# Designing a minibinder against a DUF1566 protein

The target is a DUF1566 domain-containing protein from Gammaproteobacteria.

Target sequence: MPISIIRPRHLLGLVFISLGLAGCDFYATAPSCLDYFEPGDRSGFITDDNGLAKQTATDTLWYRCAAGQRFSGARCQGDPTKLDWDGAMAYAQEFAEKSGKAWRIANNEEMQSIQQSACQSPSVNPNVFKGIEVNNYWTSSETWSHDSLRCSTYLFQGTMYCRQARNTELPFLLVLDRKG

Starting binder: GYPYLDELAATLRRHGGPLTLEAARRIFFSMANRHHSPGVEKLKRQFDEEIRLLREDGFNNSDEDQADLYPLLHQMAHALDQVVAEDERRRRQ

Predicted starting complex, target first:
Amino acid sequence: MPISIIRPRHLLGLVFISLGLAGCDFYATAPSCLDYFEPGDRSGFITDDNGLAKQTATDTLWYRCAAGQRFSGARCQGDPTKLDWDGAMAYAQEFAEKSGKAWRIANNEEMQSIQQSACQSPSVNPNVFKGIEVNNYWTSSETWSHDSLRCSTYLFQGTMYCRQARNTELPFLLVLDRKG
Amino acid sequence: GYPYLDELAATLRRHGGPLTLEAARRIFFSMANRHHSPGVEKLKRQFDEEIRLLREDGFNNSDEDQADLYPLLHQMAHALDQVVAEDERRRRQ
């Protein structure tokens, strides 16, 4: 049959694109992550009130807001900055320079590591990453087959998509390298 | 909810055959063409730019290539739901 499962791009734990079978392929029926997590449940992360979250499995430091938002009052204030890929990379470089800290855009592996398998829309822990808009989010990964395409993560279900038009204006998440 | 995501799911179940670029465009535009706002027109241009780039990237009828169309359609239908909802809120202000 012409419809098949695409396992390399959908990562594990998904019955996505079991397109020969009704009911499980395109729409996961998982609840919203906004409803899934008990208040205060920050499983897998240690957070602070300055907008940082440390991922306990990897010690990766995350900004808890989309780039361009300000963490204040336990919430992410303002609108996320949406830039094309080149603009997003330049934004992160400028952010690092102004702060004196080694900020950068998260790569594919890092973005995948924060995705939730039991909930969606957005597919991240909302007690850690505050007010996240469901959208495609740029990654910094260089695994692309065409110069005008780059990788993003779609935070409805955490789908990695490496055929994203490079000139699309998208939000992005920032990580901090402690050694920088 | 997400009425256009729900419609997309139903449409894909009825489609049954290979999901070509032309079919994916037809499916998205059948929903988007019901609206006439700058936000929706931007989404239509964004979709066509993605299709153009897929063709330049050598998109063919392989199962792997066709599977890329599902996340593209999903994200665009969800964006359509958001833009239409935002347009409706702005009319009330």
């Amino acid at each position: 049959m012409p419809i098949s499962i695409i396992r390399p791009r959908h990562l594990l734990g998904l019955v996505f694109i079991s397109l020969g079978l009704a009911g499980c392929d395109f729409y996961a029926t998982a609840p919203s992550c906004l409803d899934y997590f008990e208040p205060g449940d920050r499983s897998g992360f240690i957070t602070d009130d300055n907008g940082l979250a440390k991922q306990t499995a990897t010690d990766t430091l995350w900004y808890r807001c989309a780039a361009g938002q300000r963490f204040s009052g336990a919430r992410c204030q303002g609108d996320p900055t949406k830039l094309d890929w080149d603009g997003a990379m330049a934004y992160a470089q400028e952010f690092a320079e102004k702060s004196g800290k080694a900020w950068r855009i998260a790569n594919n592996e890092e973005m995948q590591s924060i995705q939730q398998s039991a909930c969606q829309s957005p597919s991240v822990n909302p007690n850690v990453f505050k007010g996240i808009e469901v959208n495609n989010y740029w990654t910094s990964s260089e695994t692309w087959s065409h110069d005008s395409l780059r990788c993003s993560t779609y935070l409805f279900q955490g789908t990695m998509y490496c055929r994203q038009a490079r000139n699309t204006e998208l939000p992005f998440l920032l990580v901090l390298d402690r050694k920088g | 909810g997400y009425p256009y995501l729900d419609e997309l799911a139903a449409t894909l179940r009825r489609h049954g055959g290979p999901l070509t670029l032309e079919a994916a465009r037809r499916i998205f535009f059948s929903m988007a063409n019901r609206h006439h706002s700058p936000g929706v027109e931007k989404l239509k241009r964004q979709f066509d730019e993605e299709i153009r780039l897929l063709r330049e990237d050598g998109f063919n009828n392989s199962d792997e290539d066709q599977a890329d169309l599902y996340p593209l359609l999903h994200q665009m239908a969800h964006a359509l739901d958001q833009v239409v909802a935002e347009d409706e809120r702005r009319r009330r202000q």

All structures and binding effects described here are computed predictions, not measurements.

## Helix 4 and its target neighbours

Q: Binder D68, in helix 4, forms salt bridges with target R9 and R163. What does the replacement D68Y do?

A: It scores below the starting design, which remains the current lead. The tyrosine rests against target Y161 and R163, but the binder shifts and loses hydrogen bonds to target Y161 and H146. Ring packing probably cannot make up for a missing negative charge beside arginine.

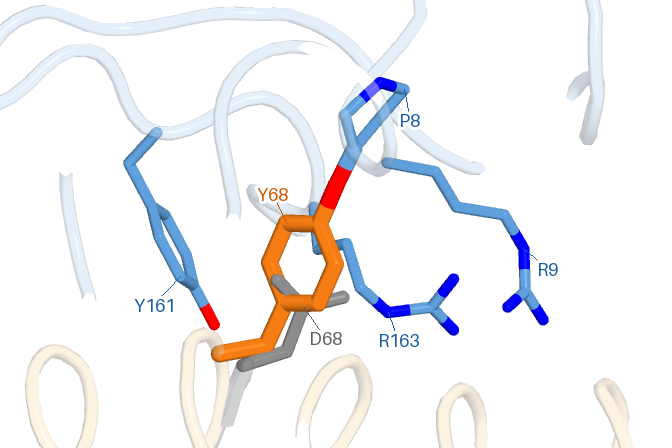
D68Y near target R9, Y161 and R163, with the old side chain gray, the new one orange and target residues blue. Each close-up shows one of several predicted models, with close polar atoms joined by dashes; only those that persist from model to model count as bonds in the text.

Q: Further along helix 4, Q75 hydrogen-bonds to target N136 and lies against target Y154. How does Q75E fare?

A: It ranks far lower than the current lead. The glutamate hydrogen-bonds to target N136 and Q164, and the pose moves. One possible reason is that partly burying a charge among neutral partners costs more than those bonds repay.

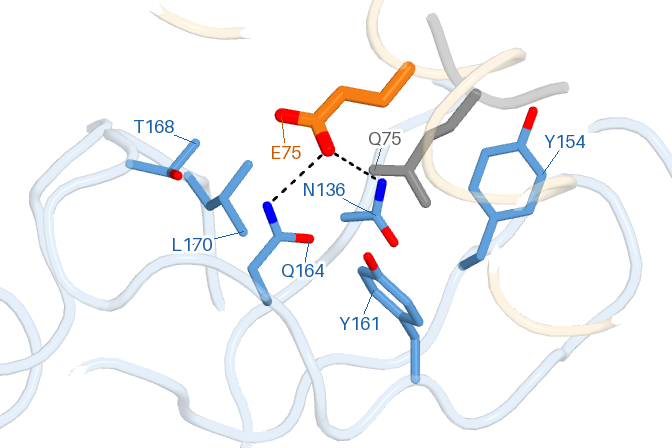
Q75E among target N136, Y154, Y161 and Q164.

Q: D63, early in helix 4, has no lasting contact with the target. What follows from D63P?

A: The replacement is predicted to be beneficial and joins the current lead. The proline only grazes target I17. Elsewhere, binder Y2 and H78 meet target F156, while binder L12 and Y70 leave target F26. Proline often suits the start of a helix, so it may steady the backbone; its own contact explains little.

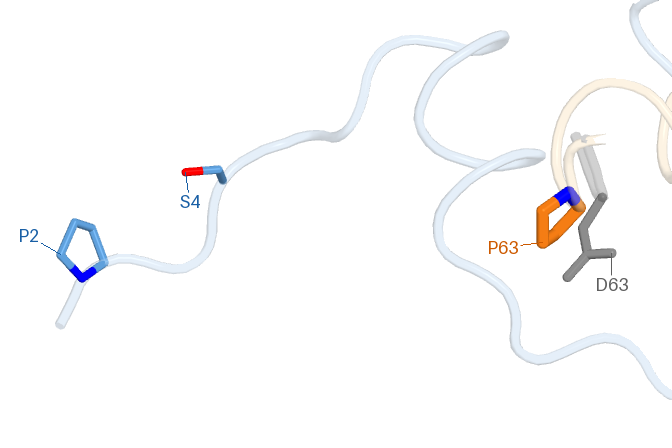
D63P with target P2 and S4.

## Helix 3 along the target's loops

Q: E56, in binder helix 3, hydrogen-bonds to target H146. What happens with E56Q?

A: It underperforms the current lead in silico. The glutamine finds no steady partner, and neighbouring D57 loses its hydrogen bond to target S145 and its salt bridge to target R163. The glutamate may help hold this end of the helix in place.

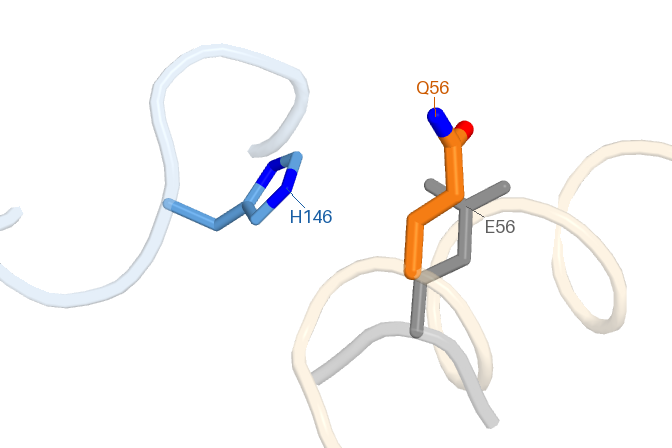
E56Q beside target H146.

Q: In the same helix, E50 lies against target Q164 and A165 and hydrogen-bonds to the latter's backbone. How does E50A compare?

A: It is predicted to be neutral, and the current lead keeps E50. Alanine makes no sustained target contact, while binder L12 regains target F26. The glutamate's bond may be worth little more than the water it displaces.

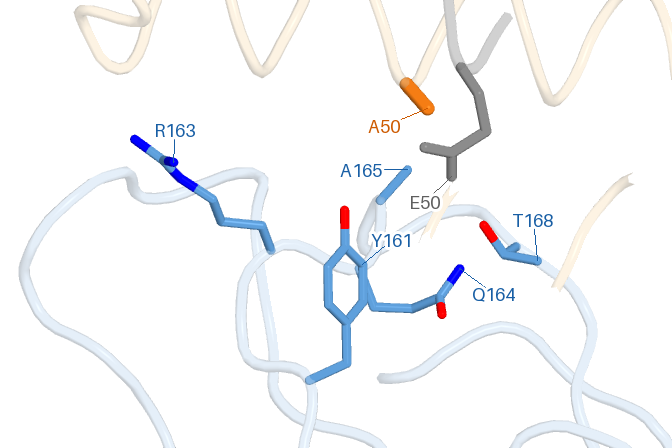
E50A near target Q164, A165 and T168.

Q: Binder L54, a turn further on, leans against target R163. What is the effect of L54E?

A: This round scores far below the current lead. The glutamate keeps the contact and adds a salt bridge to target R163, while binder D57 parts from target L149. With binder acids already around that arginine, another may crowd the site with negative charge, whereas leucine can simply cover its hydrocarbon stem.

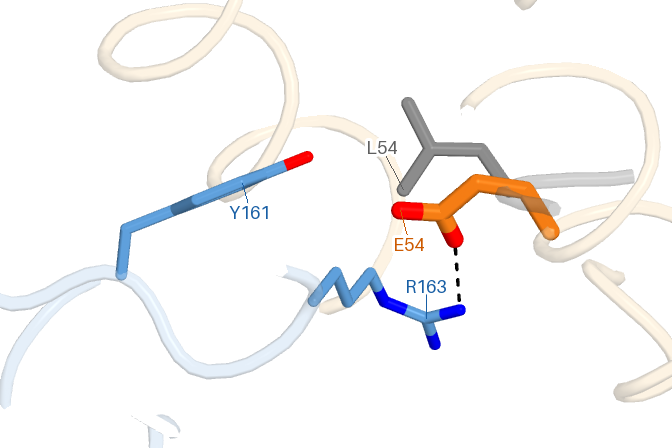
L54E with target Y161 and R163.

## Helix 4 beside target R163 and F156

Q: In the current lead, D68 touches target R163 and forms a salt bridge with it. Where does D68Q rank?

A: It ranks much lower. Glutamine only brushes target Y161 and R163, and binder P71 loses contact with target Y161. Both neutral residues tried here fall short, suggesting that the aspartate's charge matters.

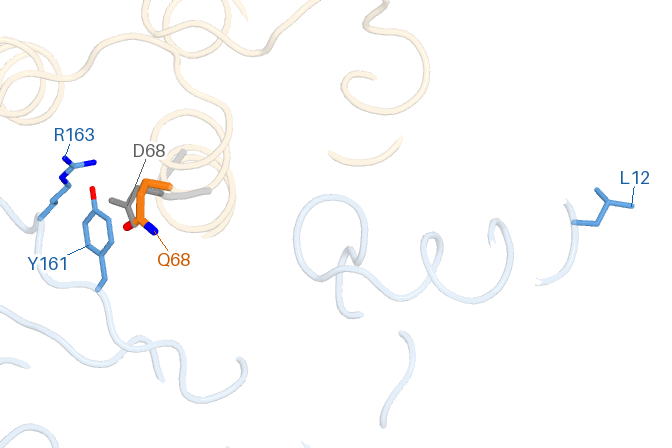
D68Q near target L12, Y161 and R163.

Q: H78, later in helix 4, sits against target V134 and F156. What does H78F bring?

A: It is predicted to stabilize the complex and is carried forward with D63P. Phenylalanine touches the same target residues, so the gain probably comes from a better match between a fully nonpolar ring and this hydrophobic patch.

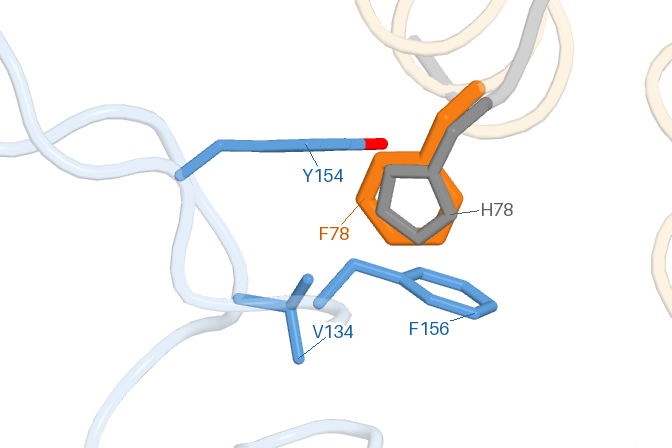
H78F beside target V134, Y154 and F156.

## The charged surroundings of helix 3

Q: Binder E56 still hydrogen-bonds to target H146. What if E56K reverses its charge?

A: The replacement is predicted to be deleterious and is dropped. Lysine makes only glancing contact with target S148, and binder D57 again loses its links to target S145 and R163. The repeated pattern supports a positioning role for E56.

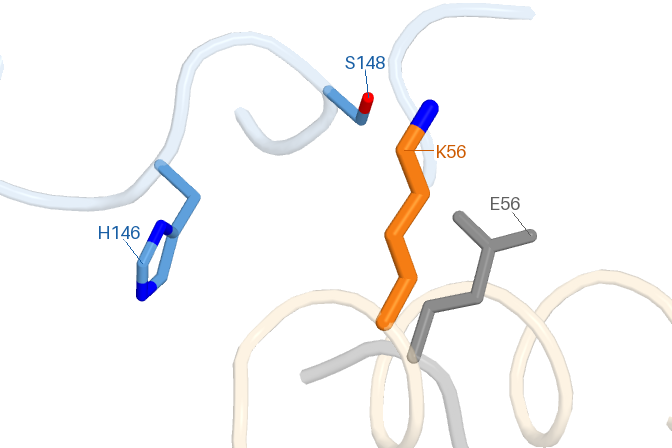
E56K with target H146 and S148.

Q: E49, in helix 3, only skims target A165 and N167. How does E49K perform?

A: It underperforms the current lead by a wide margin in silico. Lysine gains a hydrogen bond to target N167, but binder K42 loses its salt bridge to target E169, and binder E50 loses contacts with target Q164 and A165. The charge reversal may unsettle this polar network, though E50's losses alone are an unlikely cause, given the neutral E50A.

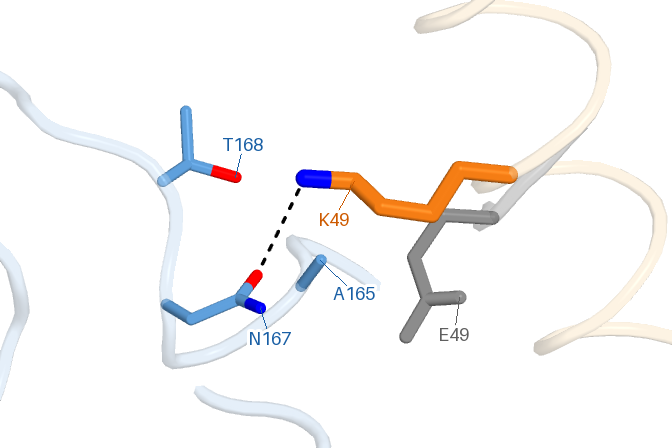
E49K near target A165, N167 and T168.

Q: Binder L54 still rests on target R163. How does L54E fare with F78 now present?

A: It scores below the current lead, so leucine stays. The glutamate forms salt bridges with target R9 and R163, but binder D65 and D68 lose theirs to that same R163, and binder D57 leaves target L149. The acids appear to compete for a partner.

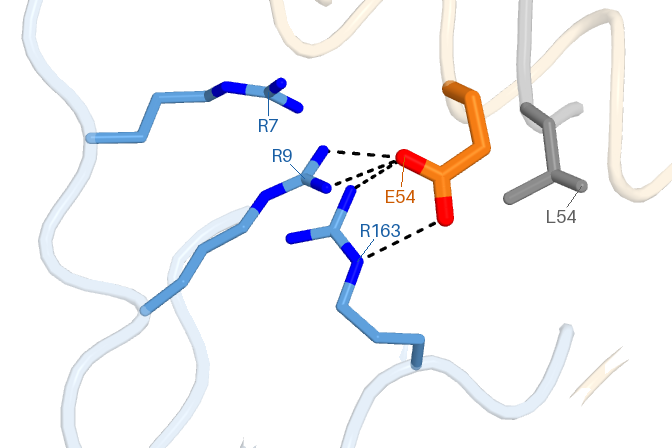
L54E among target R7, R9 and R163.

## The target's strands and flanking surfaces

Q: P71, within helix 4, contacts target strand residues T159 and Y161. What comes of P71L?

A: It outperforms the current lead in silico and is kept. Leucine retains those contacts and reaches target Y154, while binder D68 now touches target Y161. A larger nonpolar side chain likely fills the space by the tyrosines better, and removing a mid-helix proline may also help.

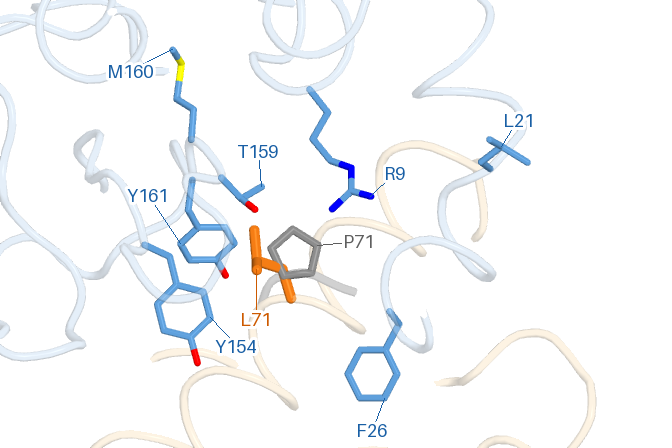
P71L with target F26, Y154, T159 and Y161.

Q: D57, in helix 3, hydrogen-bonds to target S145, touches target H146 and L149, and pairs with target R163. What does D57F change?

A: The design ranks about level with the current lead, which keeps D57. The ring lies against target S145, H146 and R163, and binder Q46 meets target T168. Packing may offset the lost polar bonds.

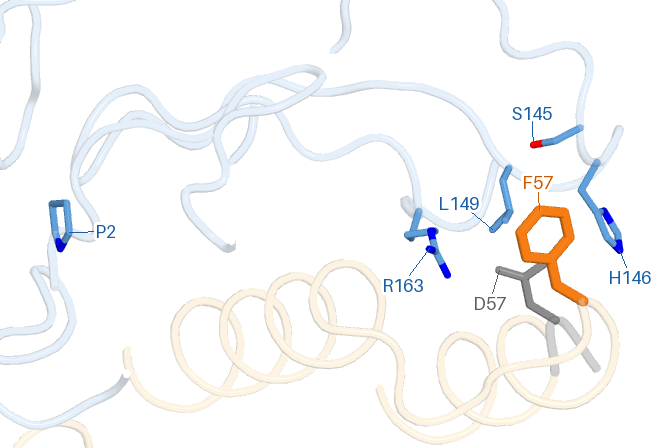
D57F among target S145, H146, L149 and R163.

Q: Binder F78 covers target V134 and F156. How does F78I compare?

A: It is predicted to be neutral and is not adopted. Isoleucine keeps only target F156, and binder Y2 loses its hydrogen bond to target S121. New contacts elsewhere, including binder R13 against target Y27, may compensate. Nonpolar character seems more important here than an aromatic ring.

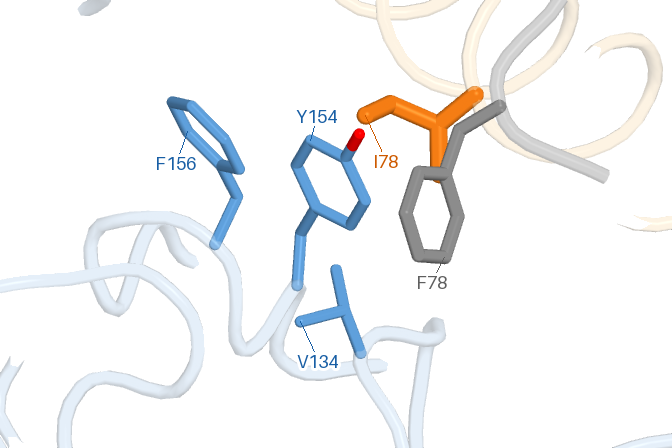
F78I beside target V134, Y154 and F156.

Q: Y70, in helix 4, lies against target F26. What is the result of Y70L?

A: It scores about the same as the current lead, and Y70 stays. Leucine scarcely reaches target F26 and binder A9 leaves target Y27, while a backbone hydrogen bond links binder H74 and target Y154. The tyrosine's contact appears dispensable.

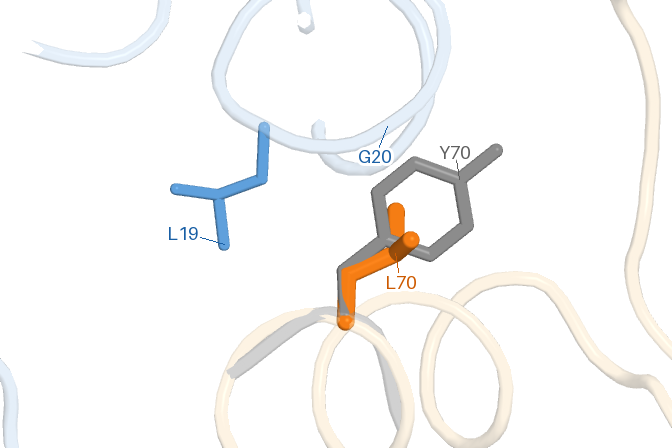
Y70L near target L19 and G20, with the old binder laid onto the new pose.

Q: L53, in helix 3, nestles among target S148, L149 and A165. What does L53R do?

A: It is predicted to destabilize the complex greatly and is discarded. Arginine keeps only target A165, and binder E50 loses its hydrogen bonds to target Q164 and A165. This largely nonpolar spot probably suits a compact leucine better than a long, charged chain.

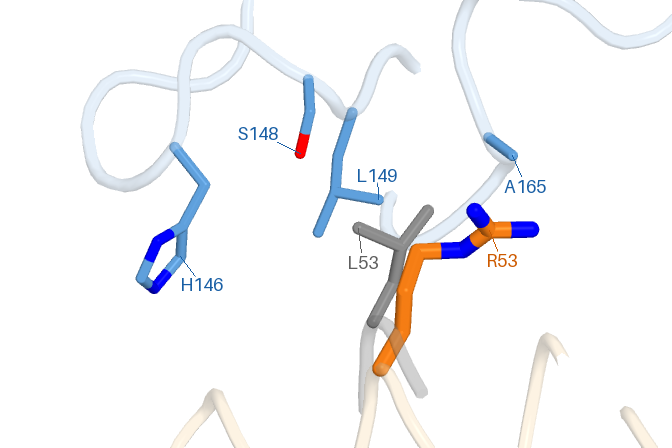
L53R among target H146, S148, L149 and A165.

## The interface as a whole

The best design combines D63P, P71L and H78F, and ranks far higher than the start, with a confidently predicted interface.

Final binder: GYPYLDELAATLRRHGGPLTLEAARRIFFSMANRHHSPGVEKLKRQFDEEIRLLREDGFNNSPEDQADLYLLLHQMAFALDQVVAEDERRRRQ

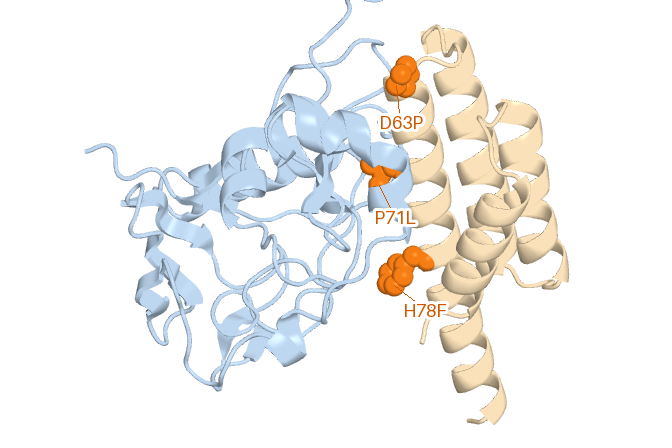
The final complex, with the target pale blue, the binder pale orange and the side chains changed by D63P, P71L and H78F as orange spheres.

The predictions favor nonpolar side chains on binder helix 4: leucine at 71 against target Y154, T159 and Y161, and phenylalanine or isoleucine at 78 by target F156. Proline is favored at binder position 63, possibly for its effect on the backbone. On helix 3, they favor leucine at 53, near target L149 and A165, and at 54, against target R163.

Among the binder's acids, they favor keeping D68 for target R163, E56 for target H146, and E49 despite its slight contact. Binder positions 50, 57 and 70 tolerate the replacements tried.

The predictions argue against acids at binder positions 54 and 75, lysine at 49 or 56, arginine at 53, and neutralizing 56 or 68. On this target, a new salt bridge or hydrogen bond is best judged alongside the contacts it displaces.